Substitutions in a minibinder against YdfH

The target is the putative HTH-type transcriptional regulator YdfH from Pseudovibrio.

Target sequence: MAIEQILATHKKESLADKAYRLIEELIVNLDLAPGMALTEGDLCERTGIGRTPVREAIKRLATEGLIVIRPRKGLFVSEIETSEYVLVLETRKPLEQLLVASAVDRATPEEREALHQCAEEILAQARKGDVKGYLRADKLFDEVLCAVSRNPFTARAVAPLQTMSRRAWSAFRGAEKLEDSAIRHHKLAEALANNDAANAEIATVEMMDHLTNFAVEQANKAKES

Starting binder sequence: SDDDPNETPDELRERNAQKAFAIIRDLPPEEAIRHLEEFLAEVEHPDLRRLIEILINIAKKRL

Predicted structure:
Amino acid sequence: MAIEQILATHKKESLADKAYRLIEELIVNLDLAPGMALTEGDLCERTGIGRTPVREAIKRLATEGLIVIRPRKGLFVSEIETSEYVLVLETRKPLEQLLVASAVDRATPEEREALHQCAEEILAQARKGDVKGYLRADKLFDEVLCAVSRNPFTARAVAPLQTMSRRAWSAFRGAEKLEDSAIRHHKLAEALANNDAANAEIATVEMMDHLTNFAVEQANKAKES
Amino acid sequence: SDDDPNETPDELRERNAQKAFAIIRDLPPEEAIRHLEEFLAEVEHPDLRRLIEILINIAKKRL
């Protein structure tokens, strides 16, 4: 690789990437509700970004399943189907286990400390009762975990599942305390910080099984309706 | 790469996160802080900004 390419530091966020990020956050935070009808004009207004970048963002969100484009009917925020949420978590669990195993094997001390600080932020937001801050900190934890796993194929496969899980959890959590979820992230981060593969695996399985049990409960409630 | 048209926003953030980690891993603390502060000045994405801030603080503890 040429020295200039190594020193070329980063690609700046395009307007399309920014529009994607802002719209995704609105969908995950439920500011744009499941099933809600959307227009390009409303999305331009909410993001402060022009139509061409917003159209590109919509295409990416539709490919990822967060927006549904219905011919002749328009744009909609995708519904959260409880049965699909169960299947998302079934798929996510082995990928999450691979992420964590890879992170234990490959993370540097600096990376382990960064994950710990992300988990501390999740806990701090939970204790404030700041749901949006919690979701943002949770996303950062996932992004750092994906990066330190050093496997872009796992990261690419799991990232949309993590986003779908975050939105569904936010929608269904009800009276569930944010702190209970935050403590599970903290347990995982502590195991990673201590280079403790066995406890990192246990913490991952417990977190994923908790989410799955919650999703099954929501699916059973939907059947009873 | 800089021109990958298939790179998602998440993949771009991951690549930039890996750069931030390489800076703190590969450089002495004082030099790492300088490069991380320069990187922070160029970044708009709040999650990446927060990560870089965390890494700056970690590097400062090592001075």

Every structure and every effect on binding described here is predicted by computation, not measured.

1. We begin with E14->S, taking the starting design as our reference. E14, in the binder's first helix, rests against target A147. The substitution is expected to enhance affinity, so it joins the reference. Serine only grazes A147, which suggests that the benefit comes from removing a long, charged side chain beside a small nonpolar one.

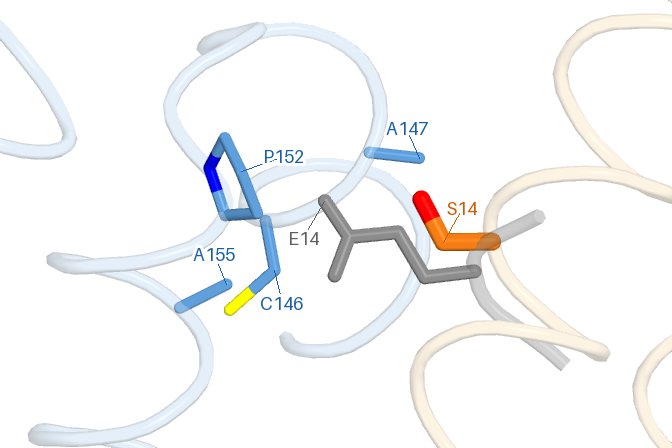
E14->S near target C146, A147, P152 and A155, with the old side chain in gray, the new one in orange and target residues in blue. Only one of the repeated predictions is pictured each time, with dashes for its possible hydrogen bonds; a bond that most other predictions lack is treated as absent in the text.

2. Next is I54->F, in the third helix, where isoleucine sits against target A114 and Q117. Predicted binding is far weaker, and I54 stays. The variant cannot be placed reliably on the target, so its contacts are unknown, but the ring may be too bulky for this space.

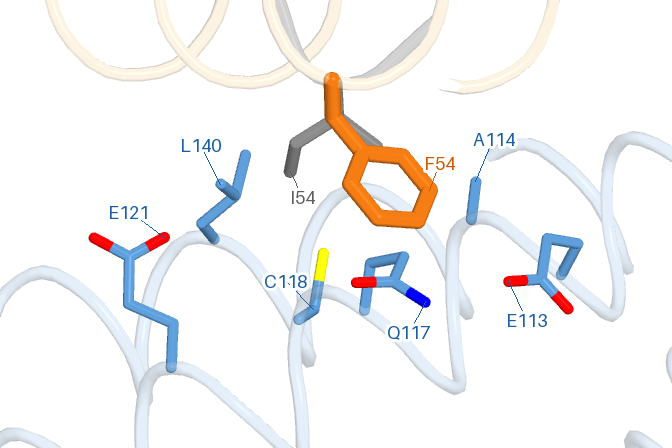
I54->F overlaid on the reference pose, near target A114, Q117, C118 and L140.

3. F39->T changes a second-helix residue that lies against target H10. Predicted affinity is essentially unchanged, and the reference keeps phenylalanine. Threonine makes no lasting contact; elsewhere, binder S14 settles against target A147 and binder P9 leaves target R60. The ring's contact with H10 appears dispensable.

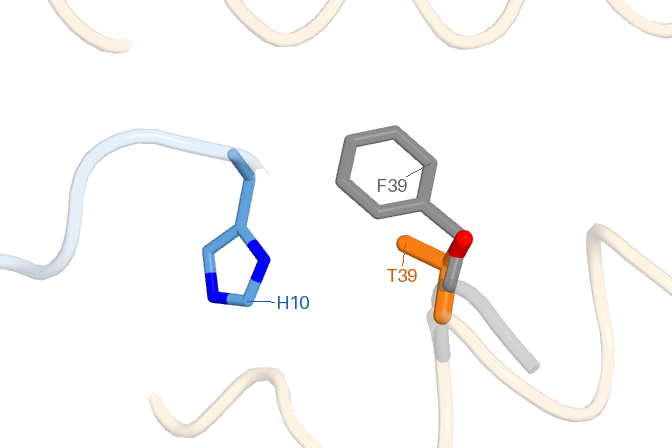
F39->T beside target H10.

4. Back in the third helix, I58->E replaces a side chain that touches target E113 and A114. This is expected to reduce affinity sharply and is set aside. No dependable binding arrangement emerges. Plausibly the binder loses a nonpolar contact while also bringing a negative charge up to E113.

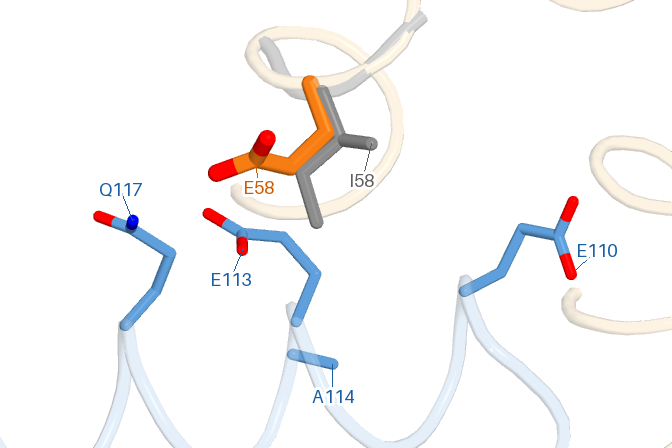
I58->E overlaid on the reference pose, near target E110, E113, A114 and Q117.

5. I58->T puts a small, uncharged residue in place of the same isoleucine, against target E113 and A114. Here too predicted binding is much weaker, so I58 remains. Threonine just brushes E113 and no longer rests on A114. Charge cannot account for both results at this position; the likelier common cause is the loss of isoleucine's nonpolar bulk.

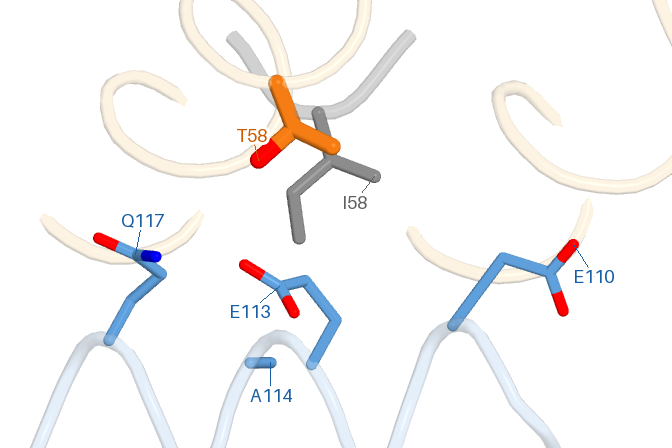
I58->T with target E110, E113, A114 and Q117.

6. D47->K reverses a charge in the third helix. The aspartate forms a salt bridge with target K139 while lying against the like-charged target E143. Predicted affinity falls steeply, and the reference is retained. There is no trustworthy structure to inspect, but a longer, positive side chain may crowd the site or repel K139.

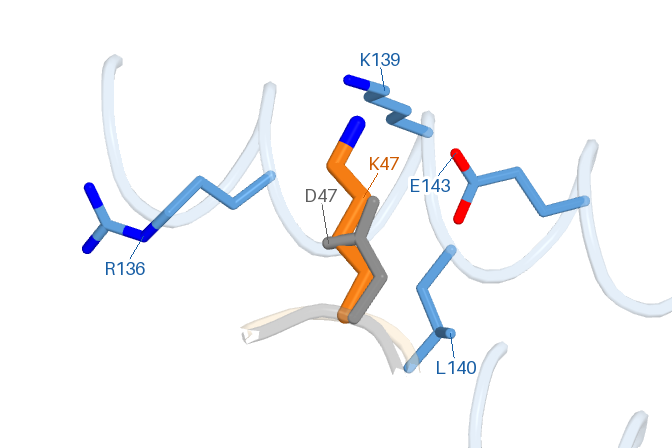
D47->K overlaid on the reference pose, near target R136, K139, L140 and E143.

7. Near the end of that helix, R62->E replaces an arginine that lies along target E110 and forms a salt bridge with it. Binding is predicted to be weaker, so arginine stays. Glutamate finds no stable partner, consistent with an attraction having turned into a repulsion.

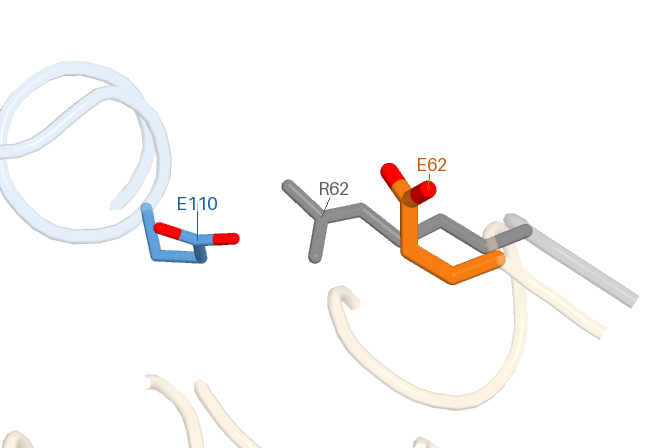
R62->E beside target E110.

8. F21->K takes us to the first helix, where the ring nestles among target E111, A114, V144 and V148. The substitution is expected to reduce affinity greatly and is not kept. The binder's placement becomes uncertain. Three of those four neighbors are nonpolar, so lysine is probably a poor substitute for the ring.

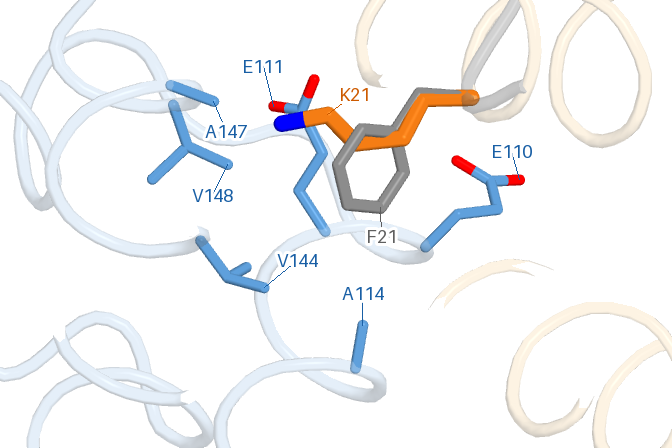
F21->K overlaid on the reference pose, near target E111, A114, V144 and V148.

9. In the same helix, E11->W replaces the salt-bridge partner of target R156. The result is far weaker predicted binding, and E11 remains. With no reliable complex, we cannot separate the loss of the charge pair from the possible difficulty of accommodating tryptophan.

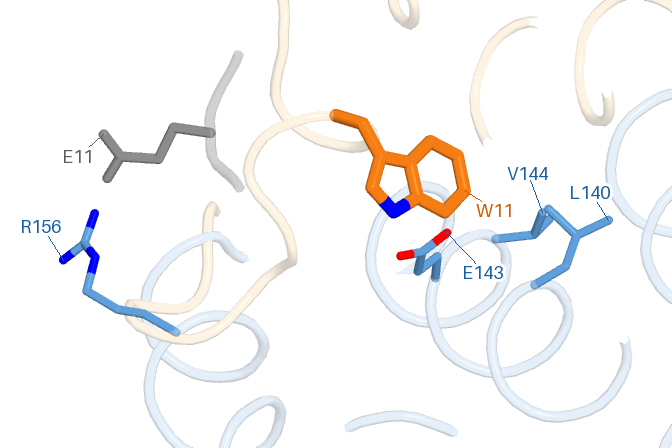
E11->W overlaid on the reference pose, near target L140, E143, V144 and R156.

10. P9->K alters the start of the first helix, where proline touches target D17 and R60. Predicted binding holds about level, and the reference stays as it is. Lysine lies against target Y20 and hydrogen bonds to it. Binder K19 shifts a hydrogen bond from the backbone of target T9 to that of A8, while binder L27 and H35 lose target I3 and L7, respectively. These gains and losses may cancel.

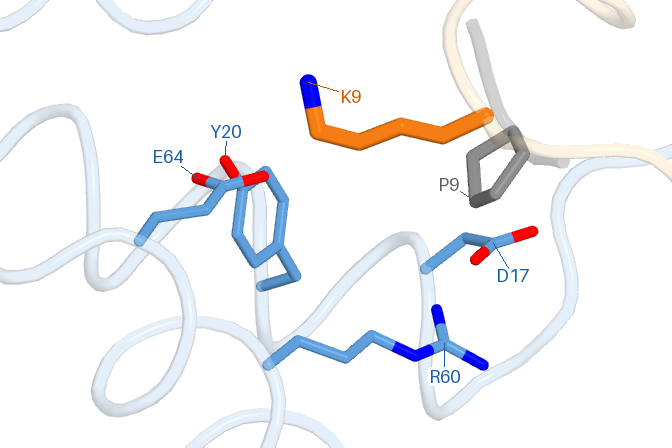
P9->K with target D17, Y20, R60 and E64.

11. This step, F21->R, returns to the ring that contacts target E111, A114, V144 and V148. Computed affinity drops a long way, and the variant is dropped. Its position on the target is unresolved. Although arginine could in principle pair with E111, it seems no better able than lysine to cover the nonpolar patch.

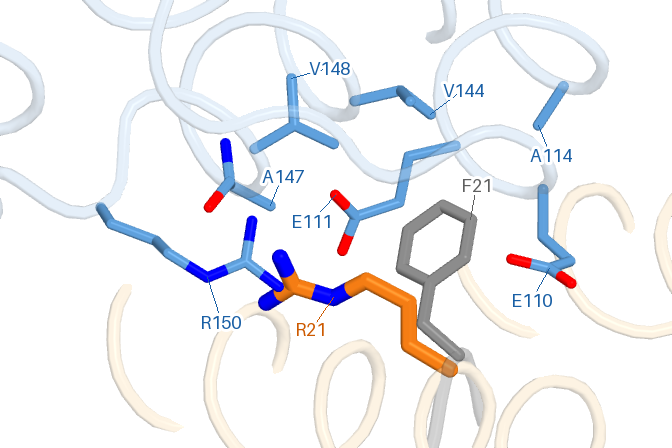
F21->R overlaid on the reference pose, near target E111, A114, V144, V148 and R150.

12. F21->V offers those same four target residues a smaller nonpolar side chain. Predicted binding is again far weaker, and F21 stays. Valine reaches only target E111. Some contacts appear, including a salt bridge from binder R25 to E111, but binder E11, Q18 and I54 lose links to target R156, A147 and A114, respectively. Together, the three variants suggest that this site needs the ring's size and shape as well as its nonpolar character.

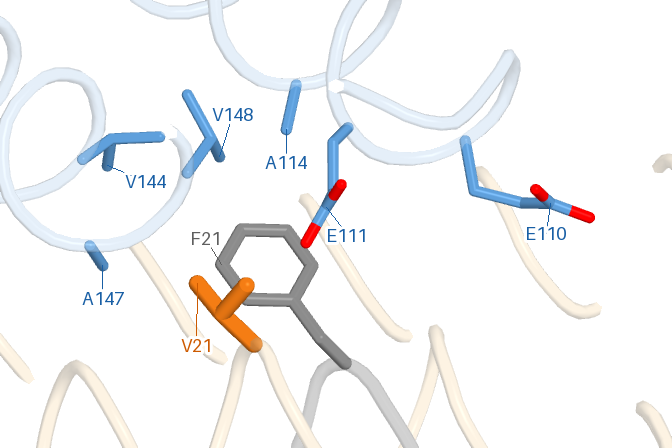
F21->V with target E111, A114, V144 and V148.

13. D10->I changes a first-helix aspartate that hardly reaches target A159. Predicted binding is stronger, and the reference now carries E14->S + D10->I. Isoleucine fits against target E143 and A159, and binder S14 closes on target A147, although binder P9, L27 and H35 each lose a contact. A branched nonpolar side chain probably fills this space better, and it removes a negative charge near E143.

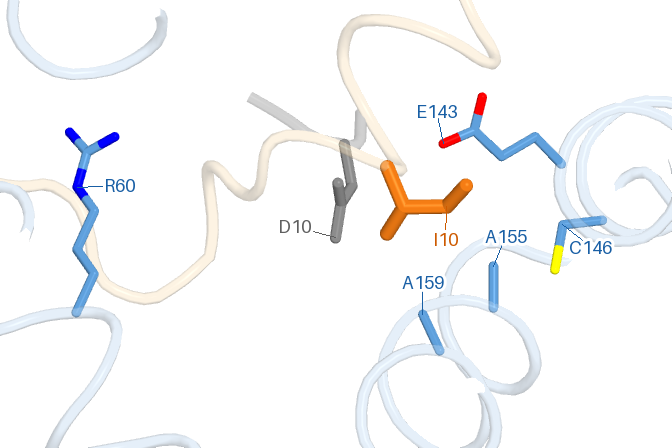
D10->I with target E143, C146, A155 and A159.

14. One helical turn along comes R13->F. The arginine rests on target E143 and forms a salt bridge with it, but is also close to the positive target K139. This substitution is expected to enhance affinity and is carried forward. Phenylalanine covers target E143 and V144. Binder D2 gains a backbone hydrogen bond to target K11 and binder L12 meets target E13, while binder R15 nears the like-charged K11 and binder D47 loses its salt bridge to K139. Added nonpolar contact and less repulsion from K139 may outweigh the lost charge pairs.

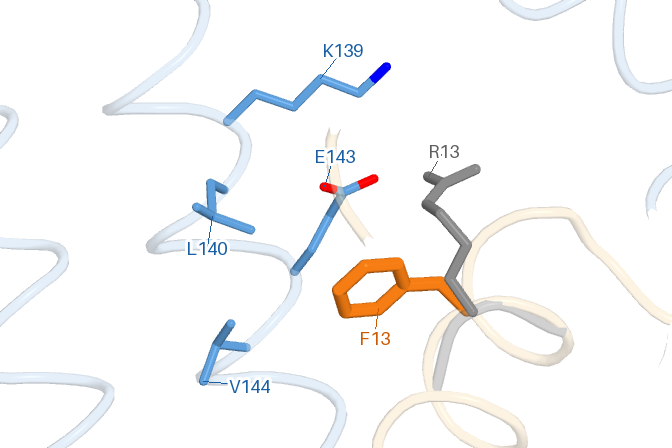
R13->F with target K139, L140, E143 and V144.

15. E38->H changes a second-helix residue with no persistent target contact. Predicted affinity is about the same, so the reference keeps glutamate. Histidine skims target L7, and binder F13 picks up target L140, apparently too little to matter.

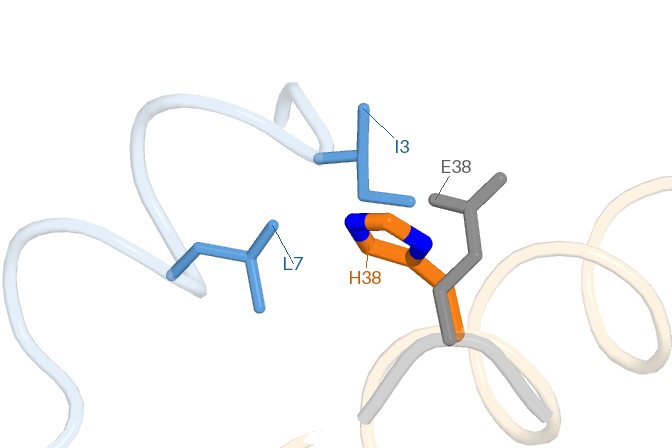
E38->H with target I3 and L7.

The best design in the series is E14->S + D10->I + R13->F. Its predicted binding is far stronger than that of the starting design, and its interface is modelled with confidence.

Final binder sequence: SDDDPNETPIELFSRNAQKAFAIIRDLPPEEAIRHLEEFLAEVEHPDLRRLIEILINIAKKRL

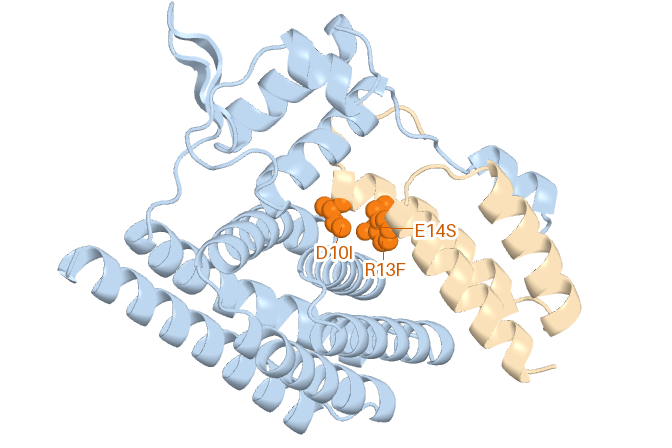
The whole final complex, with the target in pale blue, the binder in pale orange and the substituted side chains I10, F13 and S14 as orange spheres.

So what does this target want? The predictions favor nonpolar contact from the binder's first and third helices. In the first, that means a branched I10 against target E143, C146, A155 and A159, an aromatic F13 over target E143 and V144, a small S14 beside target A147, and a large F21 ring among target E111, A114 and V148. In the third, it means isoleucines at 54 and 58, flanking target A114.

Around this core, the predictions favor keeping binder E11 paired with target R156 and binder R62 with target E110, and they prefer aspartate to lysine at binder position 47. Binder positions 9, 38 and 39 each tolerate the one substitution tried. The changes to avoid, on these predictions, are a positive or small residue at 21, a polar or acidic one at 58, a bulky ring at 11 or 54, and charge reversal at 47 or 62.